# Nanobody variants against an HMA domain-containing protein from Synergistales

Target, HMA domain-containing protein: MPETGKKGGKAIMPLLVFSVPDMSCQHCVKRIREALSRAGVEADVSLETKTITTSANDPELIVRILDDAGYDALRQ

Starting nanobody, numbered sequentially along the chain: QVQLQESGGGLVQAGGSLRLSCVASGRISSNNAFVWFRQAPGKERKFVAAIQLGSIVYAESVKGRFTISRDNAKNTVHLQMNSLKPEDTAVYYCHSPHFSLGLSYWGKGTQVTVSS

Structure prediction before any mutation:
């Protein structure tokens, strides 16, 4: 990915928020965090809101990672 | 240790405006995201808006009516809420995750009530 100049600051990947309705317990949170970690994705996984928040260029990759772990992710 | 405090809630007529603030006490990274959620009575918390550096995301139901902004010098995030509707009635919560560190912070919420 080519680095370009800043637009009002240091360049950063787009902020993404996903709803994960099937995230129902702390075991779900652990599985989701592990799946994201194995793919090198740093993210906030919140059971309280059933959401994932991350900075990434490829929202479809996030959806695929969650699907492979057994969870639907809906981009907001 | 960081604490978040929301303010600016209140009672407003439909079509009115409110400006919410979320102030972080202590040092918070410029890379932390700030996320507004809201929770209507008997419902789950729902995403409203998020900001990280120059990137902003809005829930579809608030696009064009709400504006999120951040003042890093004051450790403060604002949510300008215009054209308010009764369905915007909720407790609004501020949340600040740091993706790399796994640390996140929550405020205690501020009530917004929009009367028809």
């Amino acid at each position: 990915m080519p680095e370009t100049g800043k637009k009002g600051g240091k360049a950063i990947m787009p902020l993404l928020v996903f709803s994960v309705p099937d995230m129902s317990c702390q075991h779900c949170v652990k599985r989701i965090r592990e799946a994201l970690s194995r793919a090198g994705v740093e993210a906030d996984v919140s059971l309280e809101t059933k959401t994932i928040t991350t900075s990434a260029n490829d929202p479809e990759l996030i959806v695929r990672i969650l699907d492979d772990a057994g969870y639907d992710a809906l981009r907001q | 240790q960081v604490q978040l405090q929301e303010s600016g809630g209140g009672l407003v007529q439909a079509g009115g405006s409110l400006r919410l603030s979320c102030v972080a006490s202590g040092r918070i990274s410029s890379n932390n995201a700030f996320v507004w959620f809201r929770q209507a009575p008997g419902k789950e918390r729902k995403f409203v808006a998020a900001i990280q550096l120059g990137s902003i995301v809005y829930a579809e139901s608030v696009k064009g009516r709400f504006t999120i902004s951040r003042d890093n010098a004051k450790n403060t995030v604002h949510l300008q809420m215009n054209s308010l509707k009764p369905e915007d009635t909720a407790v609004y919560y501020c949340h600040s995750p740091h993706f790399s560190l796994g640390l996140s912070y929550w405020g205690k919420g501020t009530q917004v009530t929009v009367s028809s």

All structures and outcomes described here are computational predictions, and none has been tested experimentally.

## F99S

The starting design is the first parent. Its CDR3 residue F99, mutated here to serine, packs against target L15, E42, A43, D44, T53, T54 and S55. The mutation is predicted to destabilize the complex severely, and the variant has no reliable binding pose. Serine is probably far too small to cover the surface that the phenyl ring occupies.

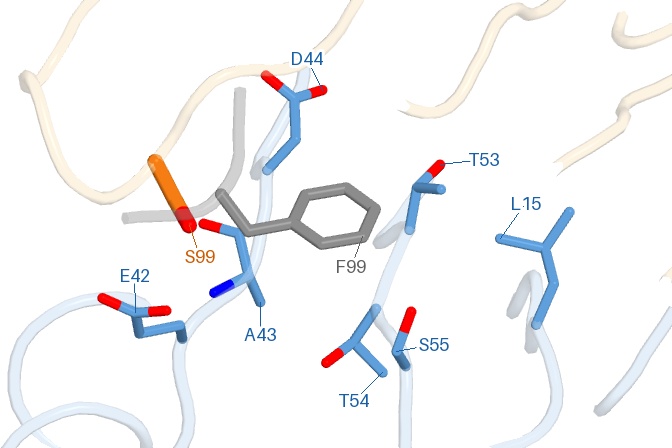
F99S beside target L15, E42, A43, D44, T53, T54 and S55, with the old side chain in gray, the new one in orange and target residues in blue. The close-ups each come from a single predicted structure, whose polar contacts are dashed; some don't hold up in repeat predictions, and the text doesn't count them.

## S55T

Binder S55, in CDR2, hydrogen-bonds to the backbone of target L15 and packs against that residue. The threonine variant underperforms in silico, and its placement on the target is uncertain. Threonine keeps the hydroxyl, so the added methyl group may crowd the site or turn the hydroxyl away from its partner.

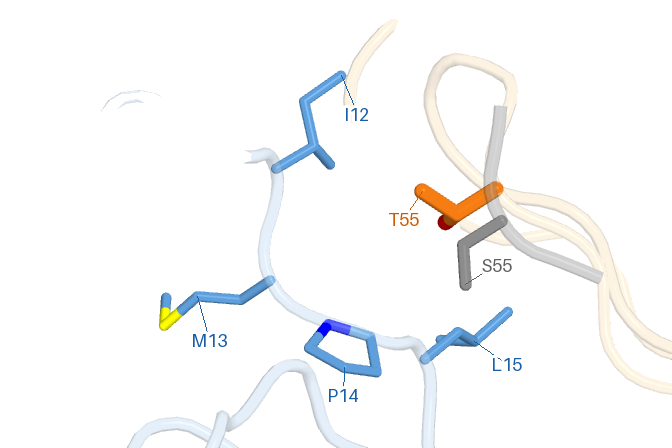
S55T with target I12, M13, P14 and L15.

## F99T

Threonine replaces the binder's F99 ring, which lies between target L15 and the E42–D44 and T53–S55 segments. The predicted effect is strongly negative, with no dependable pose. Although slightly larger than serine, threonine presumably still leaves most of the ring's space empty.

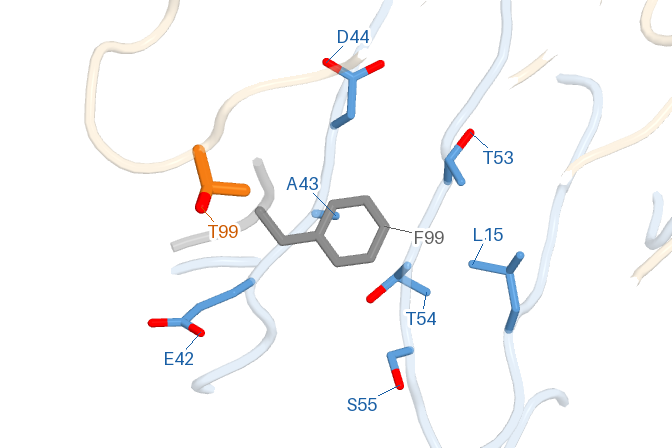
F99T laid onto the parent's pose, with target L15, E42, A43, D44, T53, T54 and S55.

## Q52S

In the parent, CDR2 residue Q52 rests against target I12 and L15. Shortening it to serine is predicted to impair binding, and the variant cannot be placed with confidence. A likely cause is the loss of the glutamine methylene groups, which can pack against aliphatic side chains.

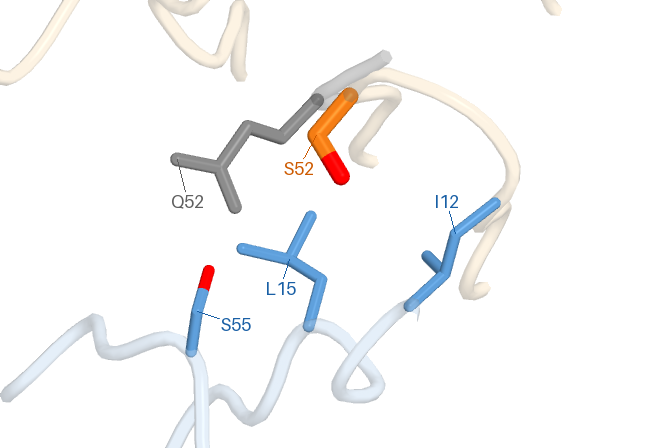
Q52S with target I12, L15 and S55.

## V57N

Binder V57, in CDR2, makes a nonpolar contact with target L15. Asparagine at this position is predicted to be highly damaging, and no convincing arrangement of the complex emerges. A polar amide is probably a poor partner for leucine, since it would shed water without gaining hydrogen bonds in return.

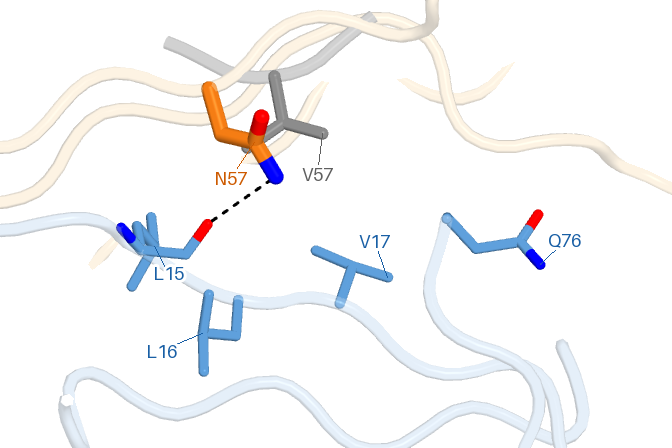
V57N with target L15, L16, V17 and Q76.

## V57P

The same binder valine, in contact with target L15, becomes proline. This variant underperforms the parent by a wide margin in silico, and its pose is unresolved. Proline is nonpolar, but it removes a backbone NH and restricts backbone geometry, which may distort this end of CDR2.

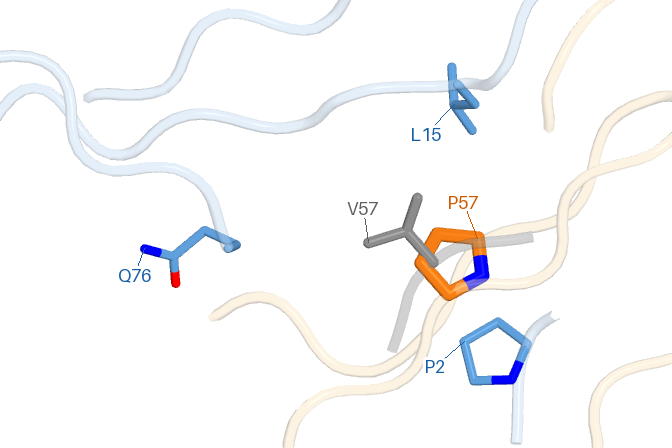
V57P with target P2, L15 and Q76.

## P97E

CDR3 residue P97 packs against target D44. Its mutation to glutamate is predicted to destabilize the complex greatly, leaving no trustworthy pose. The longer side chain would bring a negative charge close to the aspartate, so repulsion and crowding are both plausible causes.

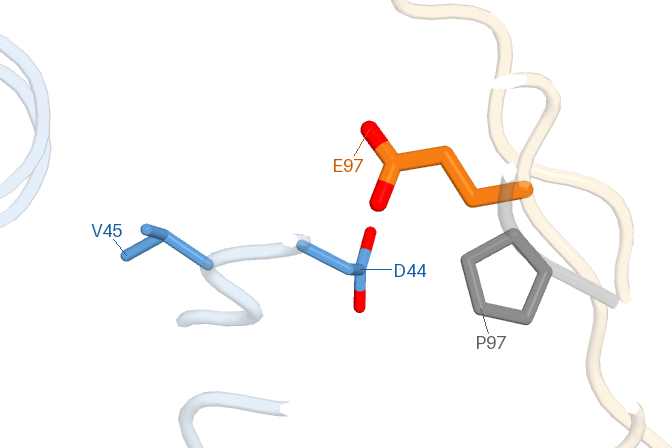
P97E laid onto the parent's pose, with target D44 and V45.

## L53P

Binder L53, in CDR2, touches target I12 in the parent. With proline here the predicted effect is negative, and the binding geometry is poorly defined. Proline offers less nonpolar reach than leucine and may also alter the conformation of the loop.

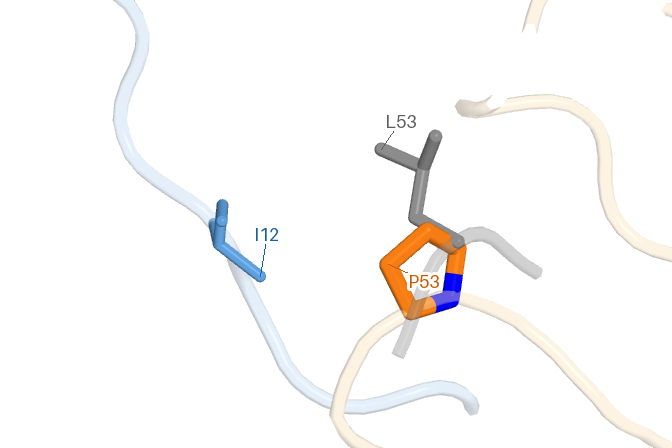
L53P with target I12.

## F99Y

Tyrosine adds a hydroxyl to binder F99, whose ring contacts target L15, E42–D44 and T53–S55. The variant underperforms in silico, though less severely than those with serine or threonine. It too lacks a reliable pose. Keeping the ring seems to preserve part of the fit, while the hydroxyl may find neither room nor a partner.

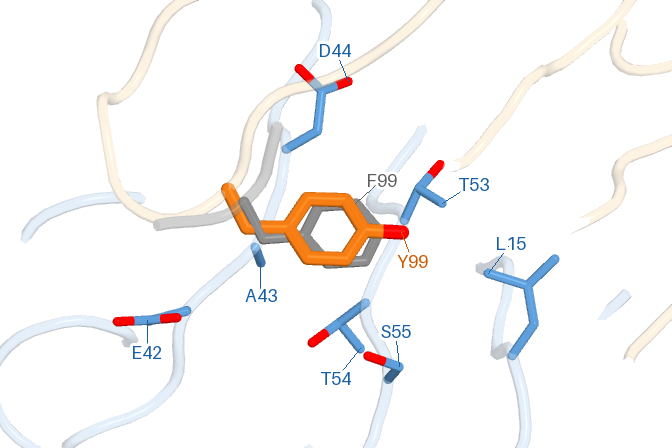
F99Y with target L15, E42, A43, D44, T53, T54 and S55.

## F99N

Asparagine takes the place of binder F99, which spans the target surface from L15 to D44. The mutation is predicted to impair binding severely, and the variant's position on the target is unclear. Together, the substitutions at 99 suggest that the site needs a large nonpolar face, even though several surrounding target residues are polar.

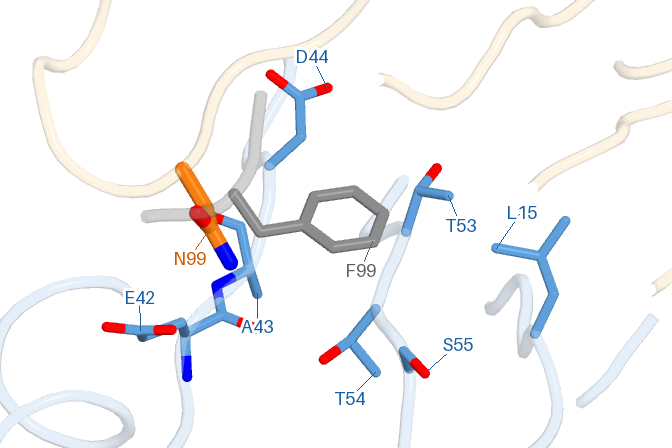
F99N laid onto the parent's pose, with target L15, E42, A43, D44, T53, T54 and S55.

## S55V

Valine replaces binder S55, the hydrogen-bond partner of the target L15 backbone. It is predicted to be very damaging, and no pose is well supported. Valine is branched like threonine but has no hydroxyl, so its larger penalty is consistent with a lost hydrogen bond on top of crowding.

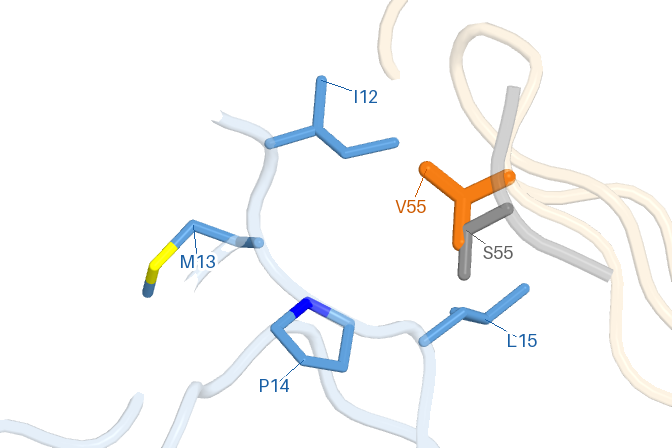
S55V with target I12, M13, P14 and L15.

## V57L

Binder V57, which packs against target L15, is lengthened to leucine. The mutation is predicted to be tolerated, with essentially no change, and the starting design remains the parent. L57 contacts target L16 and V17 instead of L15. One aliphatic contact apparently substitutes for another, without the polarity of asparagine or the backbone constraint of proline.

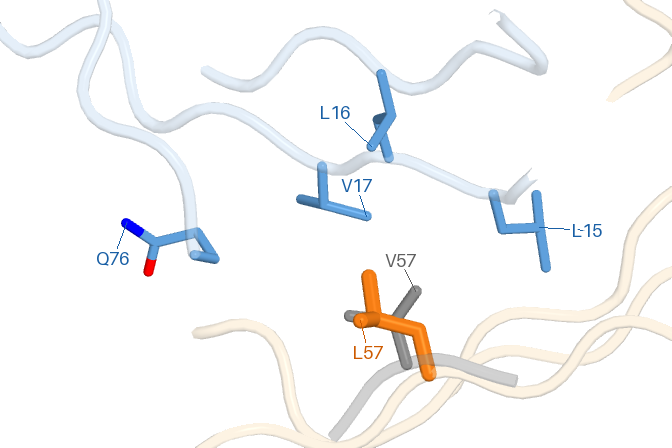
V57L with target L15, L16, V17 and Q76.

## Q52R

Arginine replaces binder Q52, which lies against target I12 and L15. This mutation is predicted to improve binding greatly, and the variant becomes the parent. R52 keeps the L15 contact, gives up I12 and forms a hydrogen bond to target S55. The gain probably comes from pairing a long aliphatic stem, suited to leucine, with a guanidinium group that reaches the serine.

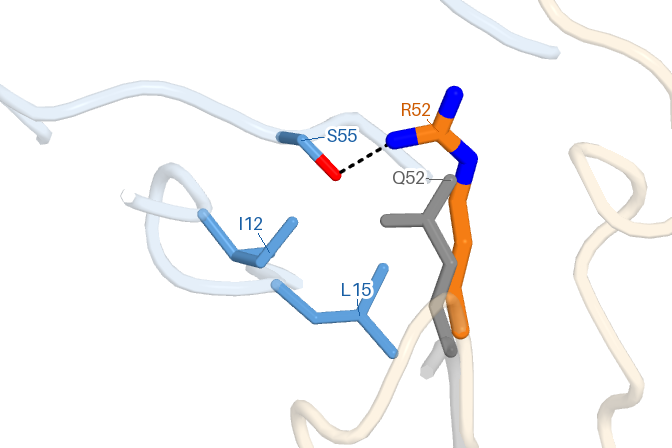
Q52R with target I12, L15 and S55.

## V35S

Binder V35, in CDR1, has no persistent contact with the target and is mutated to serine. The variant falls far short of the Q52R parent in silico. S35 likewise makes no stable contact, while binder L53 loses its contact with target I12. These contacts hardly explain so large an effect, but the valine may support the nanobody's own packing beneath the binding loops.

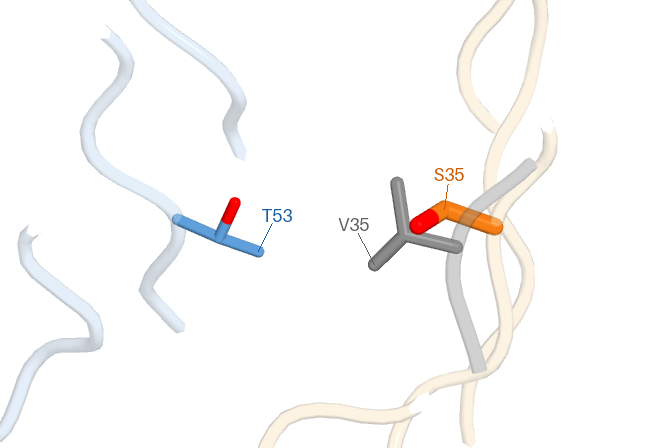
V35S with target T53.

## V57F

Phenylalanine is placed at binder position 57, where valine meets target L15. The predicted effect is strongly negative, and the complex has no credible pose. Since leucine is tolerated, nonpolar character alone seems insufficient, and the rigid aromatic ring is probably too bulky.

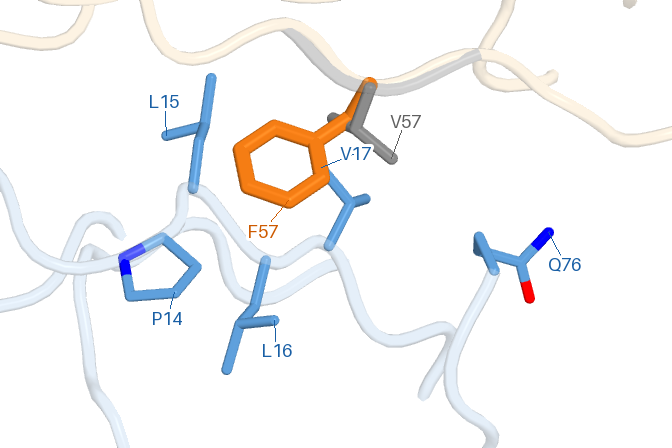
V57F laid onto the parent's pose, with target P14, L15, L16, V17 and Q76.

## S100A

CDR3 residue S100 hydrogen-bonds to target E42, and alanine removes its hydroxyl. The mutation is predicted to be advantageous, making Q52R+S100A the parent. A100 packs against E42, and binder L53 no longer touches target I12. The contacts do not clearly account for the gain, although a hydrogen bond that competes with water may have been worth little.

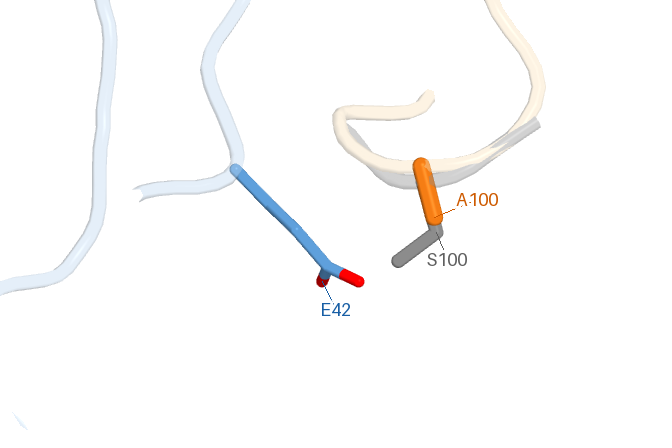
S100A with target E42.

## L53E

In the current parent, binder L53 has no consistent target contact. Glutamate here is predicted to destabilize the complex substantially. E53 makes no lasting contact either, so direct interactions do not explain the result. A charge may be unwelcome near the nonpolar target I12, or leucine may help to maintain the shape of CDR2.

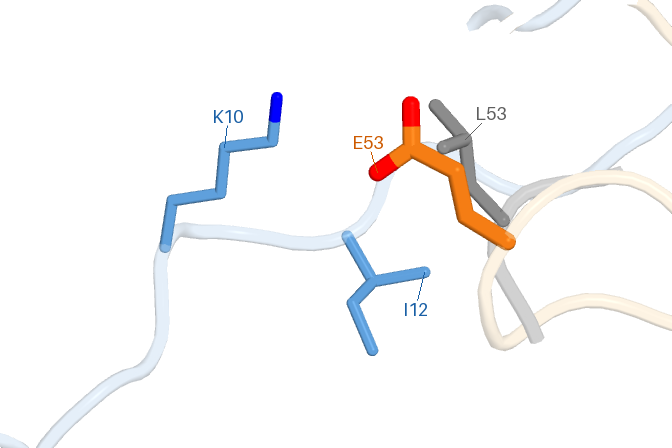
L53E with target K10 and I12.

## R52G

Glycine removes the side chain of binder R52, which packs against target L15 and hydrogen-bonds to target S55. The variant underperforms heavily in silico. G52 only grazes L15, and the hydrogen bond is gone. Binder A33 gains a contact with L15, while binder V57 loses one. As with serine, a short residue seems unable to supply the packing and reach this position needs.

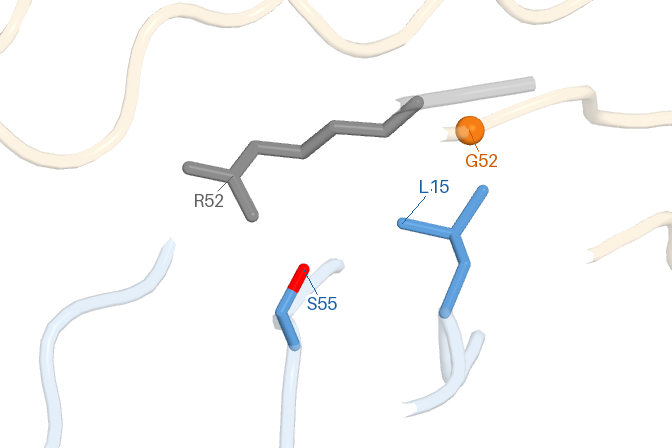
R52G with target L15 and S55.

## P97A

Binder P97, which lies against target D44, is mutated to alanine. The change is predicted to stabilize the complex and is carried forward. A97 still packs against D44, and binder L53 regains target I12. Meanwhile, binder E44 loses its salt bridge to target K50, and binder F99 loses contact with target S55. These shifts give no clear explanation, but alanine may relax the CDR3 backbone without adding the charge and length of glutamate.

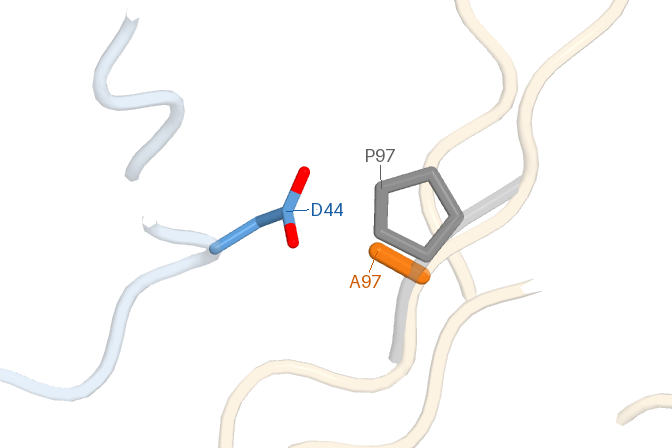
P97A with target D44.

## Q52R+P97A+S100A

The best design overall carries these three mutations. It outperforms the starting nanobody by a large margin in silico, and its interface is predicted with confidence.

Final sequence: QVQLQESGGGLVQAGGSLRLSCVASGRISSNNAFVWFRQAPGKERKFVAAIRLGSIVYAESVKGRFTISRDNAKNTVHLQMNSLKPEDTAVYYCHSAHFALGLSYWGKGTQVTVSS

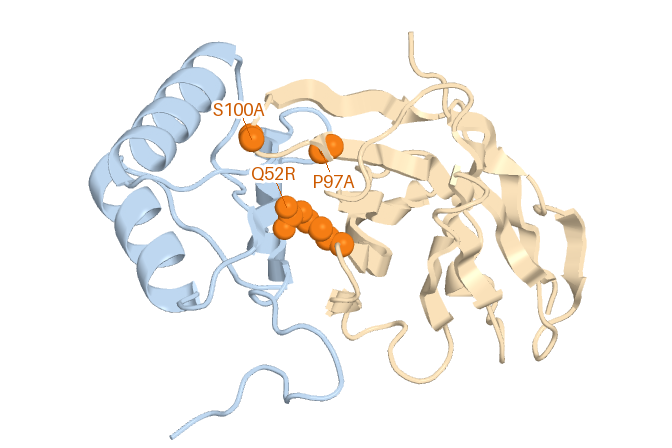
The final complex, with the target in pale blue, the binder in pale orange and the side chains that differ from the start as orange spheres.

## What the predictions favor for this target

The modelled interface centers on target L15, which is surrounded by binder A50, R52, V57 and F99, while binder S55 hydrogen-bonds to its backbone. The predictions favor phenylalanine at binder 99, where it also covers target E42–D44, T53 and T54. At binder 52 they favor arginine, which combines packing with a hydrogen bond to target S55. Binder 55 is best left as a small, unbranched serine, and 57 suits a medium aliphatic residue, either valine or leucine.

Beside the acidic target residues D44 and E42, small neutral alanines are preferred at binder 97 and 100, and binder H95 hydrogen-bonds to D44. Binder V35 and L53 are worth retaining, although the first makes no steady target contact and the second reaches target I12 only in some designs.

The framework supplies further contacts that were not probed by mutation. Binder R45 forms a salt bridge with target E48, binder F37, R45 and W106 pack against target T49, and binder F47 meets target V17 and Q76.

In the binder, the predictions argue against small polar residues or tyrosine at 99, short side chains at 52, branching at 55, and asparagine or phenylalanine at 57. They also disfavor proline at 53 or 57, glutamate at 53 or 97, and serine at 35.